# Side-chain variants of a nanobody against a PilZ domain protein

The starting design is a 120-residue nanobody (VHH) paired with a PilZ domain-containing protein from Gammaproteobacteria. How it sits on the target is uncertain: its placement is too poorly defined for us to assign contacts. Every structure and binding outcome here comes from computational prediction, with nothing measured.

Target sequence: MLDYAEKRDFVRMEMDCPARFRISGQPQLATGIVRNLSSSGLLLEFDQELATGTELALEILPGKSITPPFAAILSVIRSSPMEHANFSIACAIERILGEKDTGPDFP

Starting design: QVQLVESGGGLVQAGGSLRLSCAASGSDFFIIIMGWYRQAPGKQRELVAAITSFGGTTYGDFVKGRFTISRGNAKNTVYLQMNSLSVEDTAVYYCAALAVLPDQTFKDYWGQGTQVTVSS

The predicted pose of the binder on its target:
């Protein structure tokens, strides 16, 4: 199936970007590190396991740029343990949000 | 739809510099990642540099600090400054972009490529 690797080329980028997010149904703002971004989704590093299907509202803040932040609604595909009690959380990007979709309190 | 317009390729002597430009045009899109790939005859296409809408950058290992990707002040424009060029940098250079369309689909776009030729 995935030797379907003749699949369309897409721009994939590894990164080390702090992100803020909220887990659906929970009031606390969490932080993690986005490690990879592509058309299929992103990889979030976080210190807790998240159940498959969990919905997140996530924002990557611009550094010193005036560029709008990256904001999205995600769903967890899987969590995998990694070193030092962290988890590698694969997420599908369900929706990219624009300025009209986010208020100052987003995520 | 998105169209990528490239410029800046050409012939340069070893040790020289070139600056490539790419501008994305069209309507109703949001570019997340934009950058450059290259392909030399008989070789696989490889990442040269990419930059995200929020400022993150990455480079292919072969770049070794010689090239710099940057965003222009003009919307959806990127530049690749290539310094200390050598014959091994001879290739077709492709602009590429990952965009989100109004229906929330992700689509990658590619330019037609621009030839960079480094003479010894």
């Amino acid at each position: 199936m995935l030797d379907y690797a003749e699949k369309r080329d897409f721009v994939r980028m590894e990164m080390d970007c702090p992100a803020r997010f909220r887990i659906s149904g929970q009031p606390q703002l969490a932080t993690g590190i986005v490690r990879n971004l592509s058309s299929s989704g992103l990889l979030l590093e976080f210190d807790q396991e998240l159940a498959t299907g969990t919905e997140l509202a996530l924002e990557i803040l611009p550094g010193k740029s005036i560029t709008p932040p990256f904001a999205a609604i995600l769903s967890v595909i899987r969590s995998s343990p990694m070193e030092h009690a962290n988890f590698s959380i694969a997420c599908a990007i369900e929706r990219i949000l624009g300025e009209k979709d986010t208020g100052p309190d987003f995520p | 739809q998105v169209q990528l317009v490239e410029s800046g390729g050409g012939l340069v002597q070893a040790g020289g510099s070139l600056r490539l430009s790419c501008a994305a045009s069209g309507s109703d899109f949001f570019i997340i990642i934009m950058g450059w790939y290259r392909q030399a005859p008989g070789k696989q296409r490889e990442l040269v540099a990419a930059i995200t809408s929020f400022g993150g950058t990455t480079y292919g290992d072969f770049v070794k600090g010689r090239f710099t990707i940057s965003r222009g002040n003009a919307k959806n424009t990127v530049y690749l400054q290539m310094n200390s060029l050598s014959v091994e940098d001879t290739a077709v250079y492709y602009c590429a972009a990952l965009a989100v369309l109004p229906d929330q689909t992700f689509k990658d776009y590619w330019g037609q490529g621009t030839q960079v030729t480094v003479s010894s």

Residues are numbered sequentially along each chain, without an antibody numbering scheme. All mutations are in the binder, whose variable loops are CDR1, CDR2 and CDR3. Each variant is built from and compared with the template, meaning the best design so far.

## 1. Phe106Ser

The binder bearing Phe106Ser is predicted to underperform the template. This CDR3 mutation trades a large aromatic ring for a small polar side chain. Lost hydrophobic surface may be the cost, but neither design is placed reliably enough to show that.

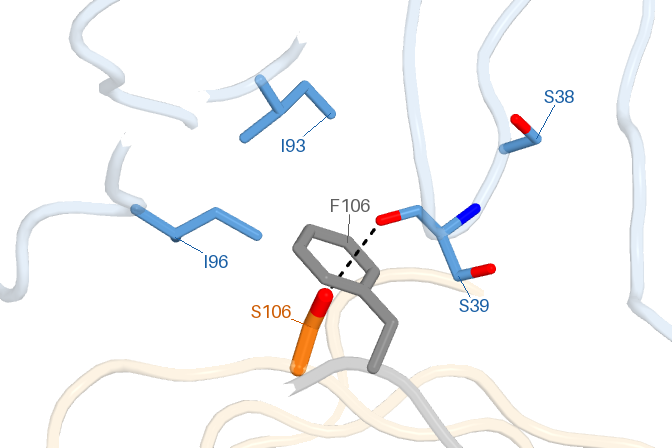
Phe106Ser, with the old side chain in gray, the new one in orange, and target Ser38, Ser39, Ile93 and Ile96 in blue. Throughout, dashed lines are the polar contacts of just the one model drawn; only those that persist from model to model count as bonds in the text.

## 2. Leu98Ile + Asp108Pro

With Leu98Ile + Asp108Pro, the nanobody is expected to bind the target less readily. Both mutations restrict the CDR3 backbone, and proline also removes a negative charge and a backbone NH. The binding geometry stays uncertain, and we cannot divide the blame between them.

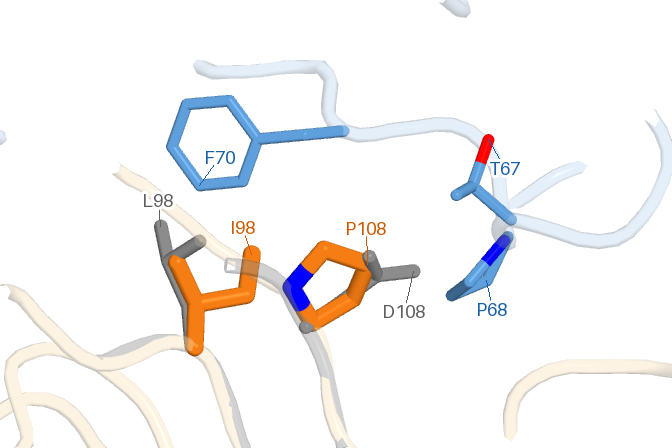
Leu98Ile + Asp108Pro with target Thr67, Pro68 and Phe70, the old binder superposed on the new pose.

## 3. Gln104Leu

The Gln104Leu variant is a weaker predicted binder than the template. A polar CDR3 side chain becomes a hydrophobic one of similar size. The amide's ability to hydrogen-bond may matter, though there are no dependable contacts to compare.

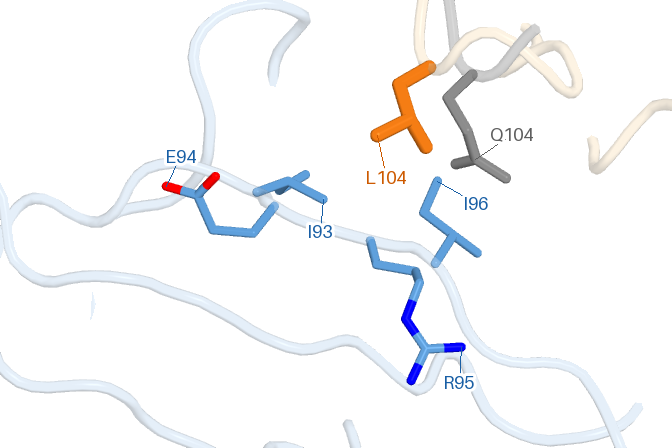
Gln104Leu with target Ile93, Glu94, Arg95 and Ile96.

## 4. Phe54Ile

The binder carrying Phe54Ile falls behind the template in the prediction. This CDR2 position stays hydrophobic but exchanges a flat ring for a smaller, branched group. That hints that size or shape counts here, although neither complex is well defined.

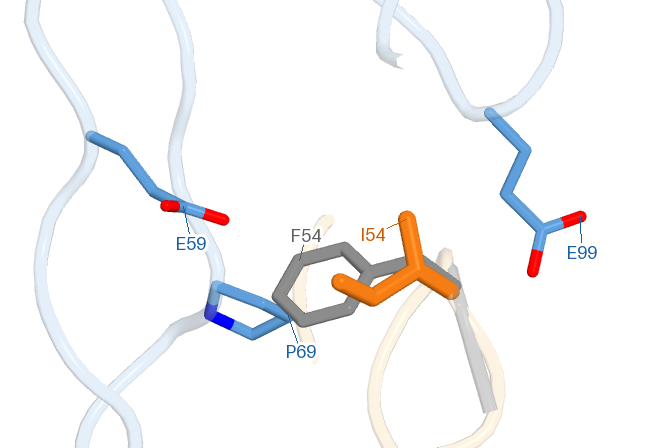
Phe54Ile with target Glu59, Pro69 and Glu99, the old binder superposed on the new pose.

## 5. Thr52Met + Phe54Tyr

Given Thr52Met + Phe54Tyr, the nanobody is modelled as binding less readily. CDR2 receives a longer, flexible side chain at 52 and a ring hydroxyl at 54. Either could be responsible, and the unsettled placement offers no explanation.

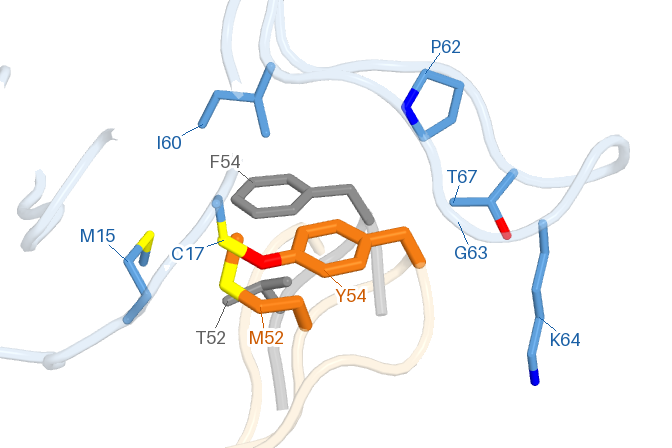
Thr52Met + Phe54Tyr with target residues including Met15, Cys17, Ile60, Pro62 and Gly63.

## 6. Val100Met

Built from the same template, the Val100Met variant is computed to be the weaker binder. Methionine reaches farther from CDR3 than valine and has more freedom to lose on binding. A compact residue may suit this position better, but we have no trustworthy interface to check.

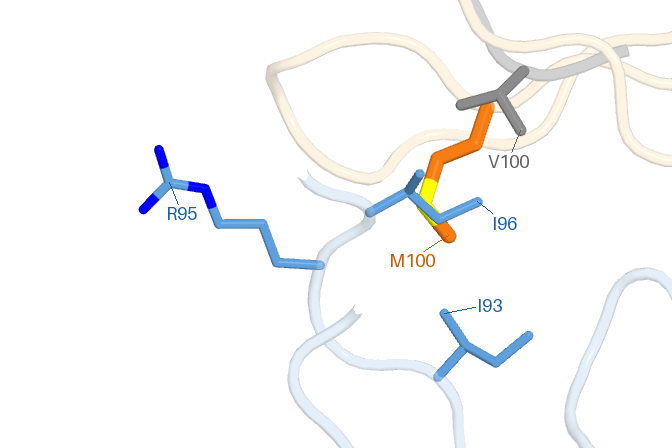
Val100Met with target Ile93, Arg95 and Ile96.

## 7. Gln104Arg

The binder bearing Gln104Arg is predicted to do worse than the template. Arginine can still donate hydrogen bonds, but adds length and positive charge. With the orientation unresolved, we can say only that glutamine fares better than either leucine or arginine.

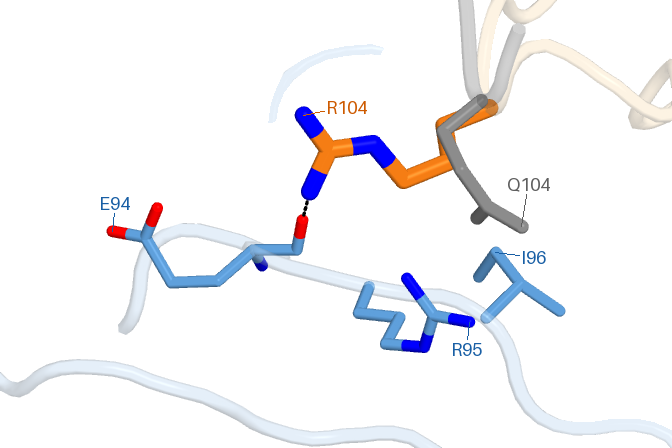
Gln104Arg with target Glu94, Arg95 and Ile96.

## 8. Ser53His

With Ser53His, the nanobody is expected to engage the target less readily. An imidazole ring replaces a small hydroxyl in CDR2. The loop may accommodate that bulk poorly, but no reliable contacts support the idea.

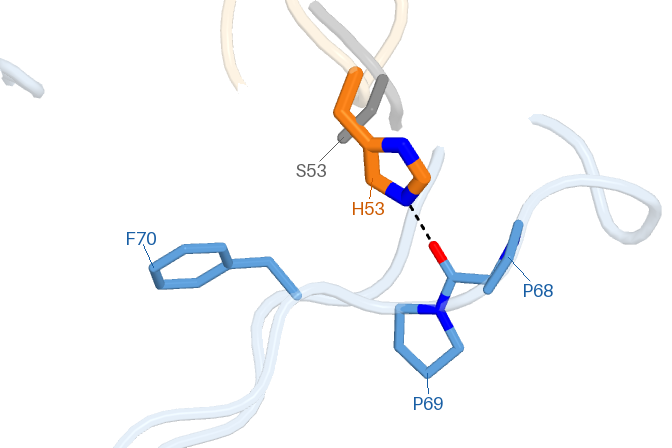
Ser53His with target Pro68, Pro69 and Phe70.

## 9. Thr52Trp

The Thr52Trp variant comes out as the weaker predicted binder. Both variants that enlarge position 52 have now lost ground, and this one isolates the position. Crowding is a reasonable inference, although the nanobody still has no clear seat on the target.

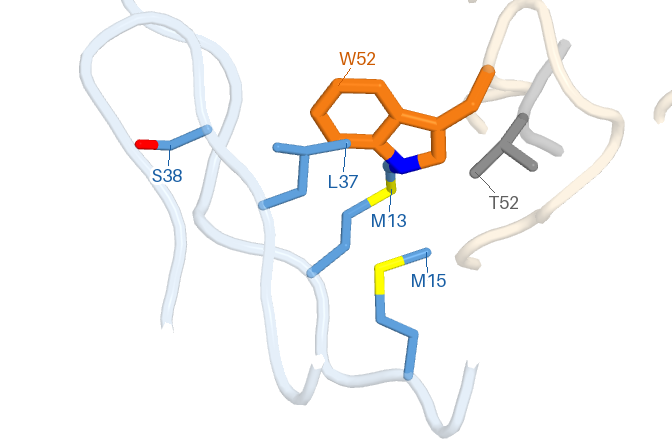
Thr52Trp with target Met13, Met15, Leu37 and Ser38.

## 10. Thr57Ser

The binder carrying Thr57Ser is predicted to perform much like the template. This CDR2 mutation keeps the hydroxyl and removes a methyl group, which apparently matters little in this background. Placement remains ambiguous, and the starting design stays as the template.

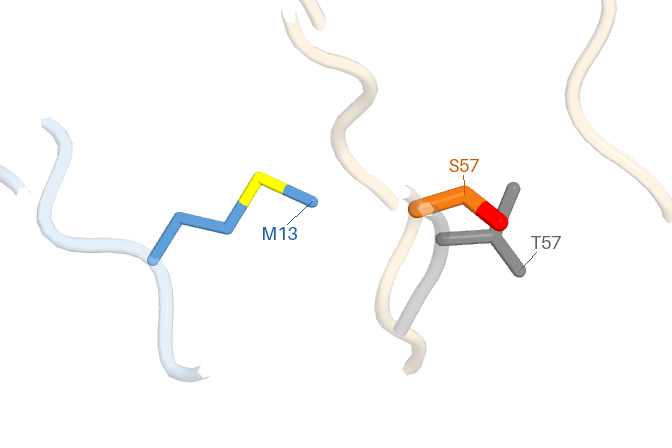
Thr57Ser with target Met13.

## 11. Phe106Leu

With Phe106Leu, the nanobody is predicted to bind the target more readily. It now takes up a well-defined position, with binder Leu106 resting against target Ser39, in a loop, and Ile96, in a strand.

Serine and leucine are both smaller than phenylalanine, yet only leucine helps, so shrinking the residue is not enough. The likely reading is that this spot needs hydrophobic bulk, and a branched aliphatic group fits it better than a rigid ring. Phe106Leu is carried forward.

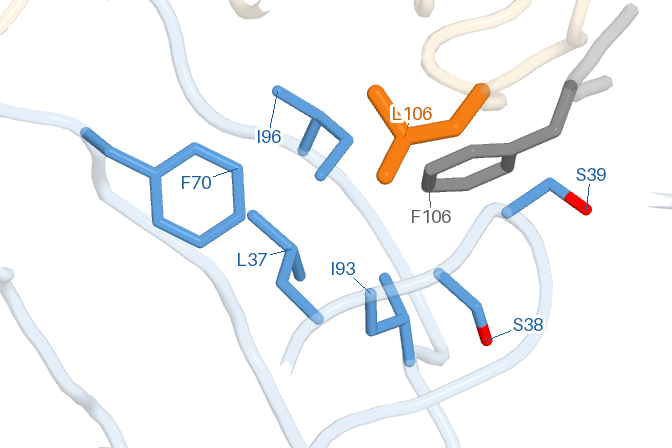
Phe106Leu with target Leu37, Ser38, Ser39, Phe70, Ile93 and Ile96.

## 12. Gly56Ser

The Gly56Ser variant, built on the Leu106 template, is the stronger predicted binder. Gly56 in CDR2 has no consistent contact with the target, and serine only grazes target Met13 and Cys17.

More happens elsewhere. Binder Ile33 and Leu98 now lie against target Val11, and framework Trp110 hydrogen-bonds to the backbone of target Asp9. The benefit may therefore be indirect: replacing glycine could steady CDR2 and let the whole binding face settle against this target loop. Gly56Ser joins the template.

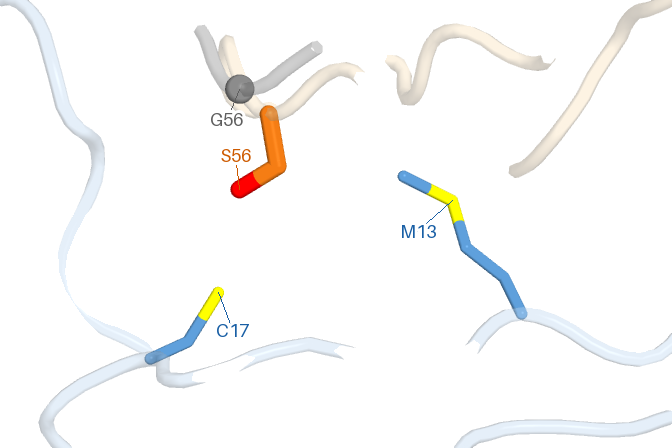
Gly56Ser with target Met13 and Cys17.

## 13. Phe54Tyr

The binder bearing Phe54Tyr is predicted to underperform the template by a wide margin. In the template, Phe54 nestles among target Met15, Leu37, Ile60, Pro62 and Phe70, while its backbone hydrogen-bonds to that of target Gly63. With tyrosine, the nanobody can no longer be placed reliably.

The only addition is a hydroxyl, which presumably finds neither room nor a partner among those nonpolar side chains. Taken with the earlier loss from isoleucine, this suggests a pocket suited to a plain aromatic ring. Phe54 stays.

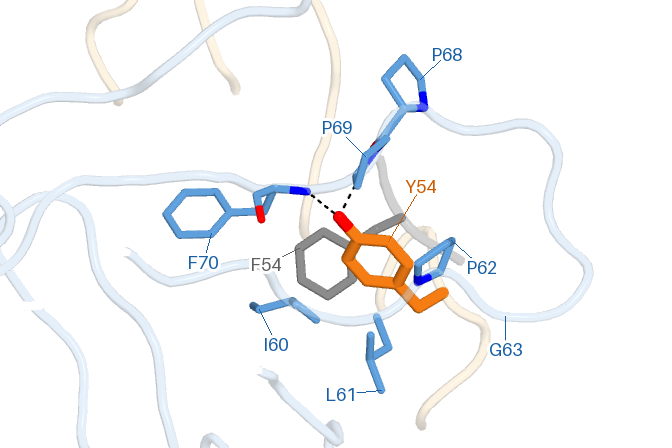
Phe54Tyr with target residues including Ile60, Pro62, Gly63 and Phe70.

## 14. Leu98Tyr + Leu106Pro

Given Leu98Tyr + Leu106Pro, the nanobody is expected to bind far less readily. In the template, Leu98 contacts target Val11, Ser38 and Ser39, while Leu106 meets target Ser39 and Ile96. Replacing both leucines leaves the complex without a defined arrangement.

Tyrosine may be too large at 98, and proline may distort CDR3 while offering less surface for packing. The pair does not tell us which matters more, and neither is kept.

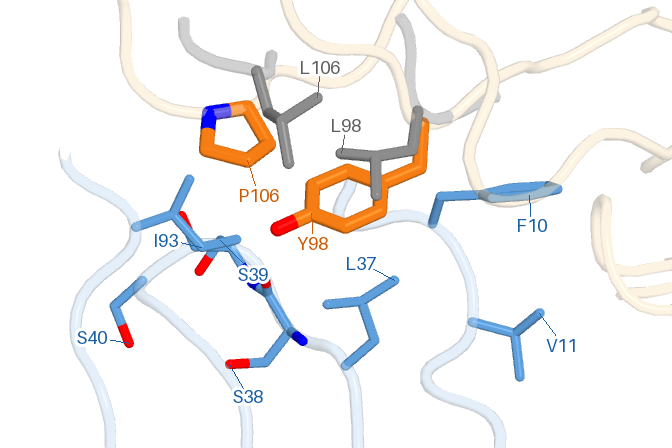
Leu98Tyr + Leu106Pro with target residues including Phe10, Val11, Ser38, Ser39 and Ile93.

## 15. Leu106Ser

The Leu106Ser variant is modelled as a weaker binder than the template. Serine still touches target Ser39 but no longer reaches Ile96. Other hydrogen bonds go too: framework Tyr37 loses its bond to the backbone of target Arg12, and binder Gln104 loses both its backbone pairing with target Ile96 and its bond to target Asp101.

Serine has now trailed both phenylalanine and leucine here. Hydrophobic contact at 106 probably helps hold the binder where those polar interactions can form. The template keeps Leu106.

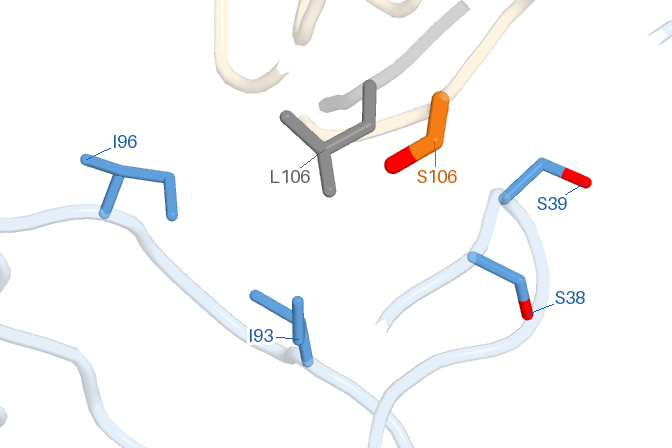
Leu106Ser with target Ser38, Ser39, Ile93 and Ile96.

## 16. Thr58Gln + Val100Asn

The binder bearing Thr58Gln + Val100Asn is predicted to outperform the template. In CDR2, Thr58 leans on target Met13, whereas the longer glutamine lies against target Glu14 and hydrogen-bonds to its backbone. In CDR3, Asn100 keeps valine's contact with target Ile96.

The surrounding interface shifts as well. Binder Ile32 gains contact with target Ile96, and Leu106 with target Ile93. Meanwhile, Phe54 loses touch with target Pro62, and Gln104 gives up its backbone pairing with target Ile96 and its hydrogen bond to target Asp101, so those bonds appear dispensable.

The new Gln58 bond is a plausible source of the gain, but neither mutation is tested alone, and the credit belongs to the pair. Both are carried forward.

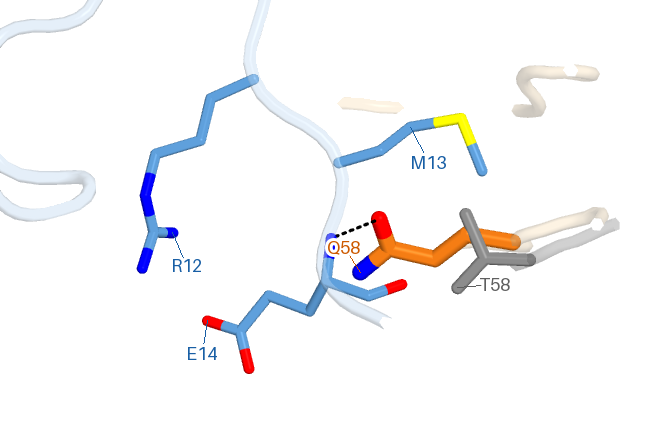
Thr58Gln with target Arg12, Met13 and Glu14.

## The best design

The top-ranked design carries Gly56Ser + Thr58Gln + Val100Asn + Phe106Leu. It is predicted to bind far better than the starting design, and its modelled interface is well defined.

Final design: QVQLVESGGGLVQAGGSLRLSCAASGSDFFIIIMGWYRQAPGKQRELVAAITSFGSTQYGDFVKGRFTISRGNAKNTVYLQMNSLSVEDTAVYYCAALANLPDQTLKDYWGQGTQVTVSS

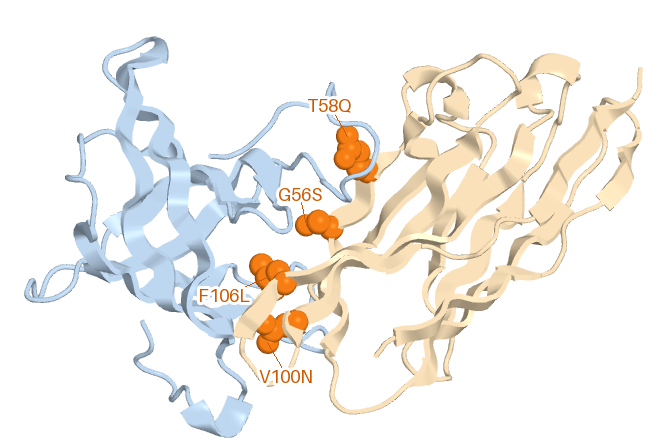
The whole final complex, with the target in pale blue, the binder in pale orange, and side chains that differ from the start as orange spheres.

## What this target wants from a binder

The predictions favor a largely hydrophobic face that covers the target's Asp9 to Met15 loop, its Leu37 to Ser39 segment, and strand residues Ile60, Phe70, Ile93 and Ile96. The clearest preferences are at binder positions 54 and 106. Position 54 favors phenylalanine, set among target Met15, Leu37, Ile60 and Phe70. Position 106 favors leucine, which ends up against target Ser39 and Ile93.

Other binder residues fill out the modelled surface, although their individual contributions are less well tested. Ile32 meets target Phe70 and Ile96, Ile33 spans target Val11, Met13 and Leu37, and Leu98 covers target Val11, Ser38 and Ser39. The small side chains of Ala50 and Thr52 sit against target Met13.

The binder's hydrogen bonds are directed at the target's backbone: Tyr37 bonds to target Arg12, Gln58 to Glu14, Gln104 to Ile96, and Asp108 to Val11. The predictions also favor serine over glycine at 56, and Gln58 with Asn100 as a pair.

They disfavor tyrosine or isoleucine at 54, serine or phenylalanine at 106, and the combination Leu98Tyr + Leu106Pro. In the poorly placed starting background, they also count against tryptophan at 52, histidine at 53, methionine at 100, leucine or arginine at 104, and Leu98Ile + Asp108Pro. Overall, the predictions favor closely sized nonpolar side chains on the target's hydrophobic patches, with polar groups placed where they can reach its backbone.